# Fitting a nanobody to the strands of IscA

An exposed stretch of β-strand poses a mixed chemical problem. Its backbone offers hydrogen bonds that demand precise alignment, while its side chains place polar and greasy groups close together. A binder has to accommodate all of these at once. The target here, the Fe-S cluster assembly iron-binding protein IscA from Bacillales, presents such strands, bordered by helix and loops.

Target sequence: MKISAEGKNYLDQILADSEVKTLRFFGVQGCCGMHLSVAIDPVQETDTVQTIEGINVAIDASIAPQLTDVKIHAEEEQGEIGLVLIGYTPTSC

Starting nanobody (VHH) sequence: QVQLQESGGGLVQAGGSLRLSCAASGSTRIYRRPGWYRQAPGKQREFVAISNADSPKSAGSVKGRFTISRDNAKNTVYLQMNSLEPEDTAVYYCNVNIFGLEYWGQGTQVTVSA

Residues are numbered sequentially along each chain, not by an antibody scheme. All structures and outcomes are computed rather than measured, with binding predicted from how a model scores the interface.

The starting nanobody touches the target mainly in two regions. Its framework residues Y37 and Q44 to F47 lie along target G27 to C31, and framework W104 meets target F26, V28 and S37. In CDR3, the third complementarity-determining loop, F99 and E102 pair their backbones with target L83 and V38, respectively. In addition, R29 of CDR1 forms a salt bridge with target E80.

Each design is made from, and compared with, the best so far, called the template.

## Design 1: L101M

Replacing CDR3 residue L101 with methionine is predicted to be severely damaging. The leucine rests against target V38, A39 and I40, a hydrophobic run of strand, whereas the mutant cannot be placed reliably. A branched side chain may suit this patch better than a longer, more flexible one.

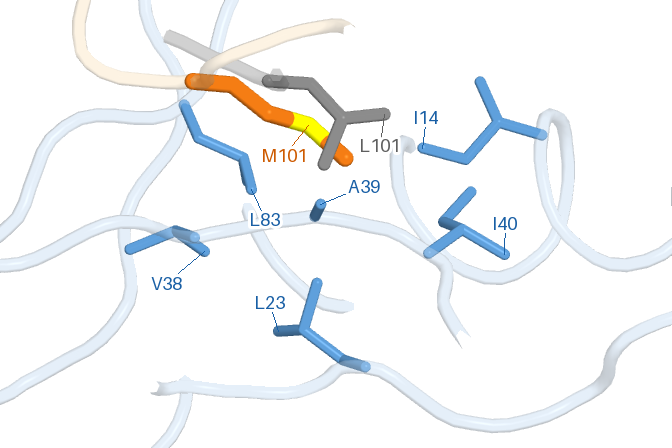
L101M near target I14, V38, I40 and L83, with the old side chain gray, the new one orange and target residues blue. Here and below, any dashes link polar atoms that lie close in one sampled model; the text goes by what most predictions agree on, which may be fewer bonds.

## Design 2: R32V

The CDR1 mutation R32V is inferior by the score. Binder R32 has no consistent partner on the target, and the mutant's position is uncertain, so contacts do not explain the loss. Exchanging a long cation for a β-branched hydrophobe might alter the loop itself.

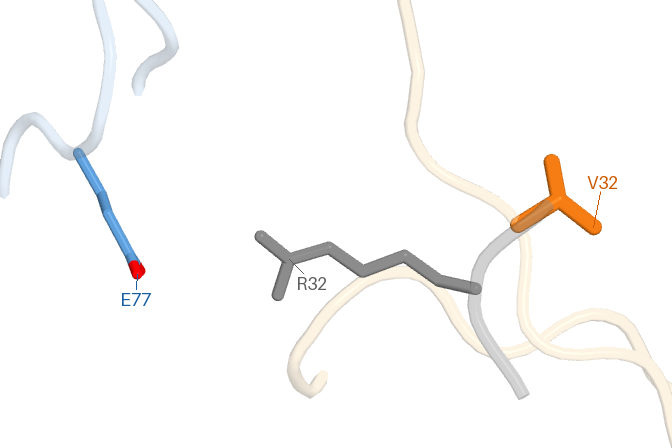
R32V, laid onto the earlier design's pose, with target E77.

## Design 3: Y103M

With Y103M in CDR3, the design scores as inferior to the template. The tyrosine only grazes I14 on a target helix, and the methionine variant yields no dependable complex. So light a contact explains little, though the aromatic ring may help support the base of CDR3.

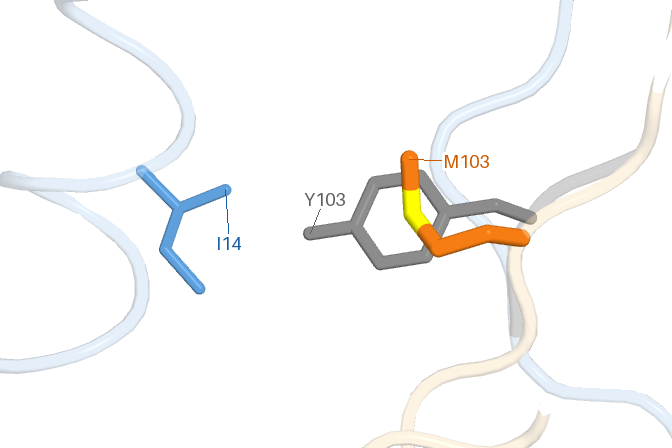
Y103M beside target I14.

## Design 4: E102L

The model predicts E102L, also in CDR3, to be damaging. The glutamate lies against target H35 and S37 and hydrogen-bonds to both, while its backbone pairs with target V38. No reliable arrangement emerges for the mutant. A leucine side chain cannot accept hydrogen bonds, which plausibly accounts for the loss.

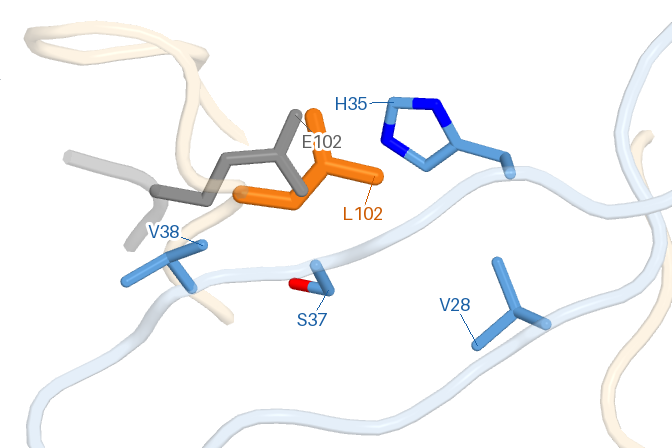
E102L, superimposed on the earlier design's pose, with target V28, H35, S37 and V38.

## Design 5: E102K

Reversing the charge with E102K gives a design that is far inferior by the score. Its binding geometry is again unresolved. Lysine puts a positive hydrogen-bond donor where glutamate offers acceptors to target H35 and S37. Taken with the leucine result, this suggests that the carboxylate matters, and that length and polarity alone are insufficient.

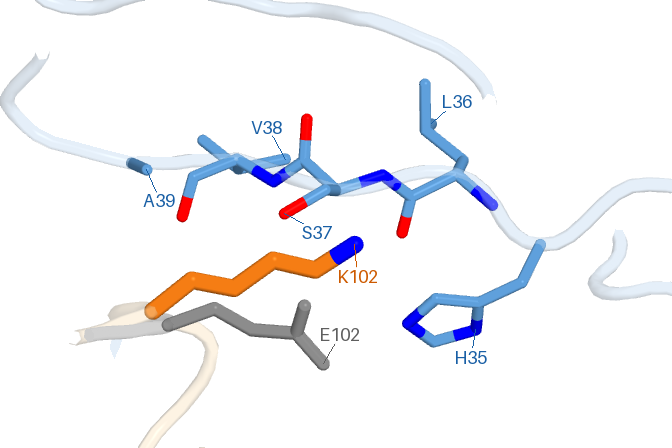
E102K, laid onto the earlier design's pose, along target H35 to A39.

## Design 6: E102D

Shortening the acid by one methylene group, E102D, is predicted to be advantageous. Aspartate gives up the contacts with target H35, but keeps the hydrogen bond and packing with target S37 and the backbone pairing with target V38. Elsewhere, binder Q44 gains packing against target G27.

The histidine contact therefore appears dispensable. A shorter acid may engage the serine while sacrificing less conformational freedom. E102D is carried forward in the new template.

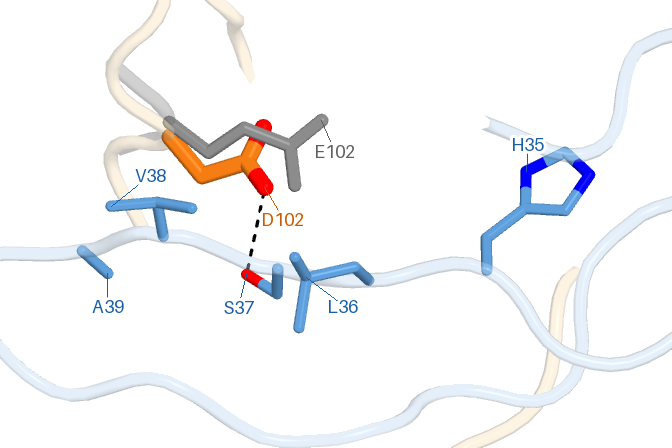
E102D along target H35, L36, S37, V38 and A39.

## Design 7: K57R

In CDR2, K57R leaves the score essentially unchanged. The lysine makes no lasting contact, and the arginine just reaches the target's terminal residue, C93. This marginal touch brings no evident benefit, and the template keeps its lysine.

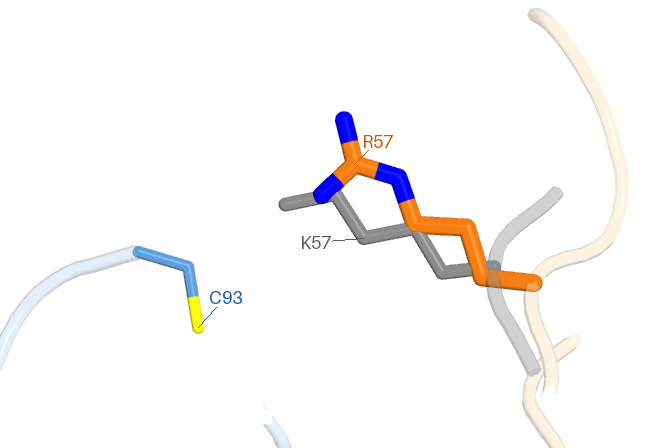
K57R near target C93.

## Design 8: F99Y

Adding a hydroxyl to CDR3 through F99Y is predicted to be tolerated, without gain. Either ring lies against target E80, and in both cases the residue's backbone hydrogen-bonds to target Y10 and to the backbone of target L83. The hydroxyl finds no new partner, and the mutation is not kept.

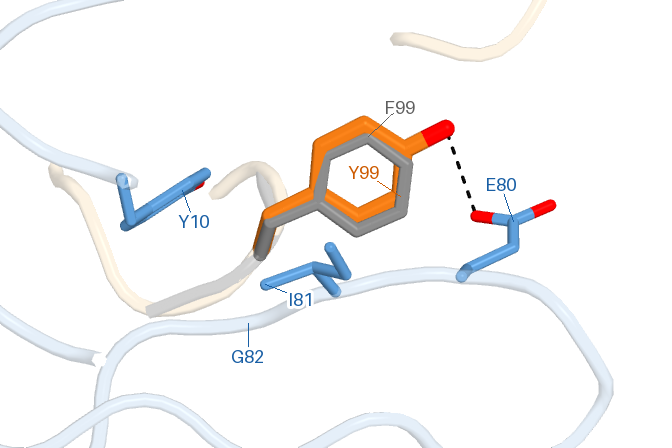
F99Y with target Y10, E80, I81 and G82.

## Design 9: R32K

The conservative mutation R32K scores level with the template, which stays as it is. In this template the arginine brushes target E80, while the lysine has no regular contact. Since valine is unfavorable in the starting design and lysine is tolerated here, a positive charge or a long, flexible side chain may matter more than any particular contact.

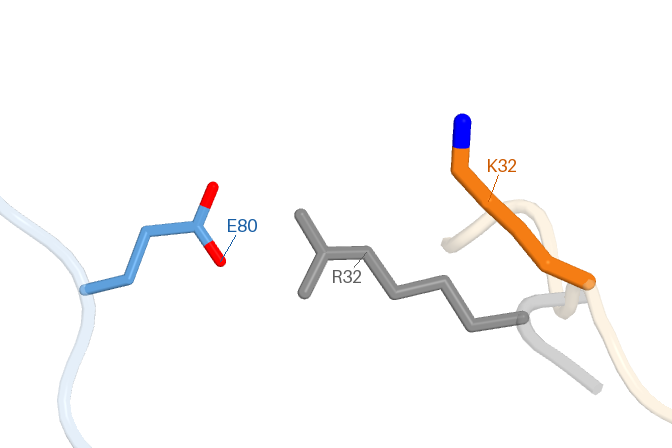
R32K near target E80.

## Design 10: G100M and D102I

Together, the CDR3 mutations G100M and D102I are predicted to be highly damaging. In the template, binder G100 lightly touches target V38 and L83, and binder D102 hydrogen-bonds to target S37. The double mutant has no trustworthy placement. Loss of the acid would fit the earlier results at position 102, but its effect cannot be separated from that of the methionine.

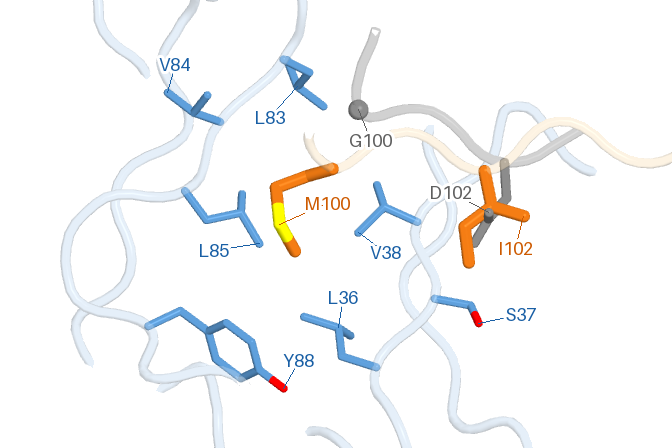
G100M and D102I with target residues including S37, V38, L83 and L85.

## Design 11: K57V

By the score, K57V is neither superior nor inferior. Neither side chain holds a contact with the target, so in this template the CDR2 position seems not to need its charge. The valine is not adopted.

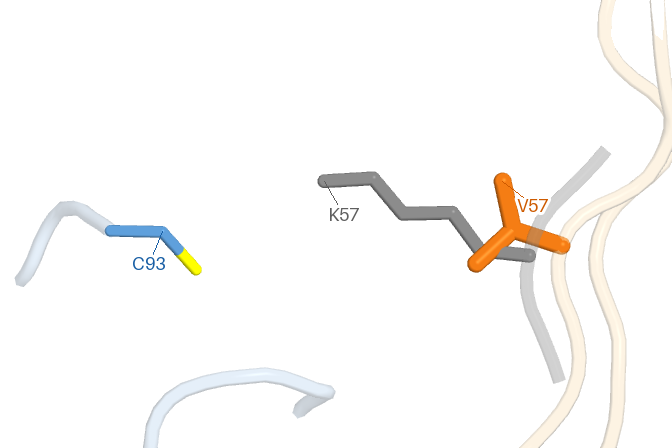
K57V with target C93.

## Design 12: G100R and L101I

The pair G100R and L101I is predicted to be tolerated, with no net advantage. Where glycine only skims target V38 and L83, arginine forms a salt bridge with target E77. Binder L101, which in this template sits against target I14, V38 and L83, gives way to an isoleucine against target A39, I40 and L83. Binder D102 and Y103 gain packing with target A39 and I40, respectively, and the backbone of binder Q1 hydrogen-bonds to target D17.

Added contacts thus need not improve predicted binding, and one mutation may be offsetting the other. Neither is carried forward.

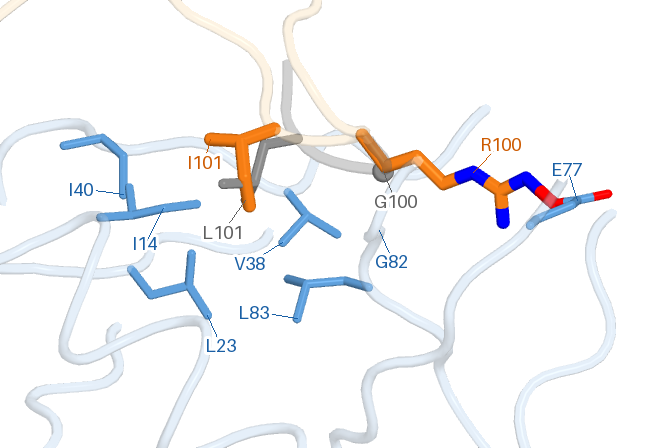
G100R and L101I with target residues including I14, V38, I40, E77 and L83.

## Design 13: Y31L and F99R

Combining Y31L in CDR1 with F99R in CDR3 produces a design superior by the score. Binder position 31 has no stable target contact before or after. Binder R99 preserves the backbone hydrogen bonds to target Y10 and L83 and the packing against target E80, and adds packing against Y10.

Arginine's long stem can lie along an aromatic ring, and its charge may suit the acidic surroundings, although no salt bridge appears. An indirect effect of Y31L is also possible, so the credit belongs to the pair. Both enter the template.

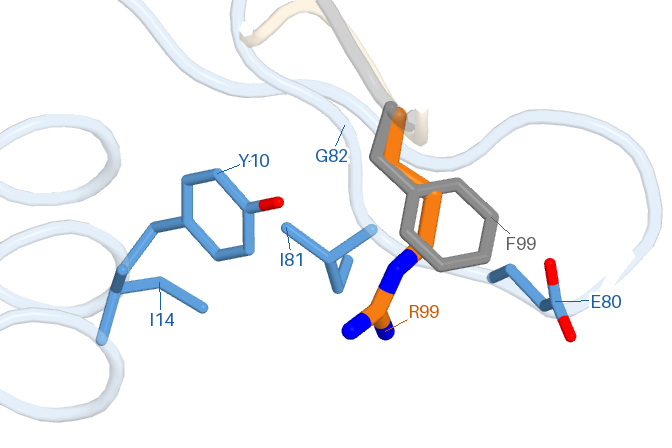
F99R with target Y10, I14, E80, I81 and G82.

## Design 14: K57R

Made again on the current template, K57R is predicted to be advantageous. Lysine and arginine both make only glancing contact with target C93, so the contacts do not account for the gain. The same mutation is neutral in design 7, which may reflect dependence on the surrounding sequence or variability in the prediction. R57 joins the template.

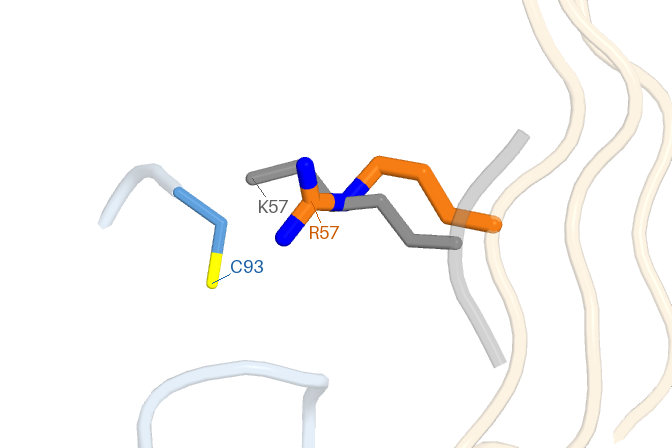
K57R beside target C93.

## Design 15: G100P

Placing proline in CDR3 with G100P makes the design far inferior by the score. The proline settles against target L83, which glycine scarcely touches, but neighboring binder R99 loses its backbone hydrogen bonds to target Y10 and L83. Binder L101 also loses its packing with target I14. A new salt bridge from R99 to target E77 does not compensate.

Proline's ring restricts backbone rotation and probably pulls the loop out of alignment. Because arginine is tolerated here alongside L101I, that restriction is a likelier cause than size.

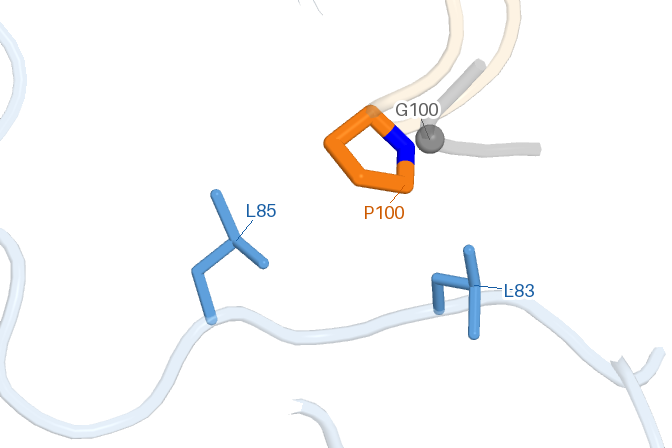
G100P near target L83 and L85.

## Design 16: D54G

Removing a CDR2 side chain through D54G is predicted to be damaging. Neither residue engages the target consistently. Elsewhere, binder Q44 trades its packing with target G27 and V28 for target M34, and binder L101 gains contact with target I40. Glycine may loosen CDR2 and shift how the nanobody sits, but the evidence is indirect. D54 stays.

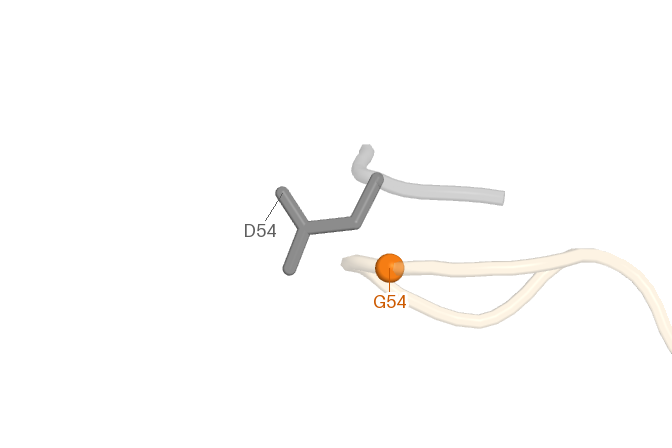
D54G, with no target residue close enough to be drawn.

## The final design: Y31L, K57R, F99R and E102D

Design 14 is the best overall, carrying Y31L, K57R, F99R and E102D. It is far superior to the starting nanobody by the score, and its interface is predicted with moderate confidence.

Final sequence: QVQLQESGGGLVQAGGSLRLSCAASGSTRILRRPGWYRQAPGKQREFVAISNADSPRSAGSVKGRFTISRDNAKNTVYLQMNSLEPEDTAVYYCNVNIRGLDYWGQGTQVTVSA

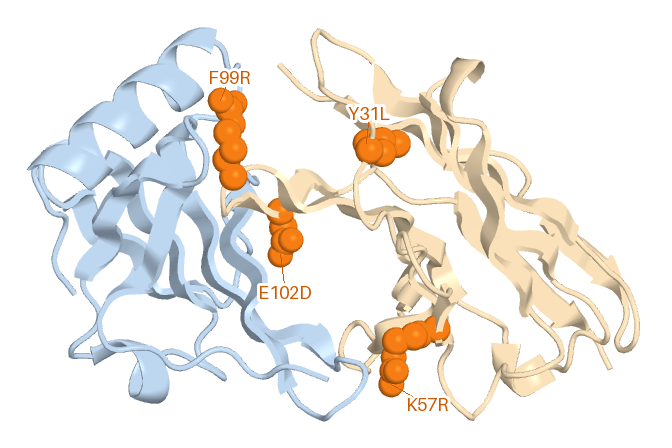
The final complex, with the target pale blue, the binder pale orange and the side chains that differ from the start as orange spheres.

## What this target wants from a binder

The predictions favor a binder that pairs its backbone with the target's: R45 and F47 with target Q29, R99 with target L83, and D102 with target V38. Binder Y37, Q44, R45 and W104 cluster around target V28, and binder R29 forms a salt bridge with target E80. The framework contacts and R29 persist from the start, but no mutation tests them.

Within CDR3, the predictions favor an acid at position 102, preferably aspartate, facing target S37. Position 101 suits a branched hydrophobe, with leucine fitting among target I14, V38 and L83. Position 99 accepts phenylalanine, tyrosine or arginine, the last favored together with L31. Glycine suffices at position 100. At the binder's periphery, the predictions favor retaining Y103, D54 and a basic residue at position 32, while R57 helps only in the later template.

The changes to avoid, by the same predictions, are a hydrophobic or positive side chain at binder position 102, methionine at 101, and proline at 100, which disrupts the neighboring backbone hydrogen bonds.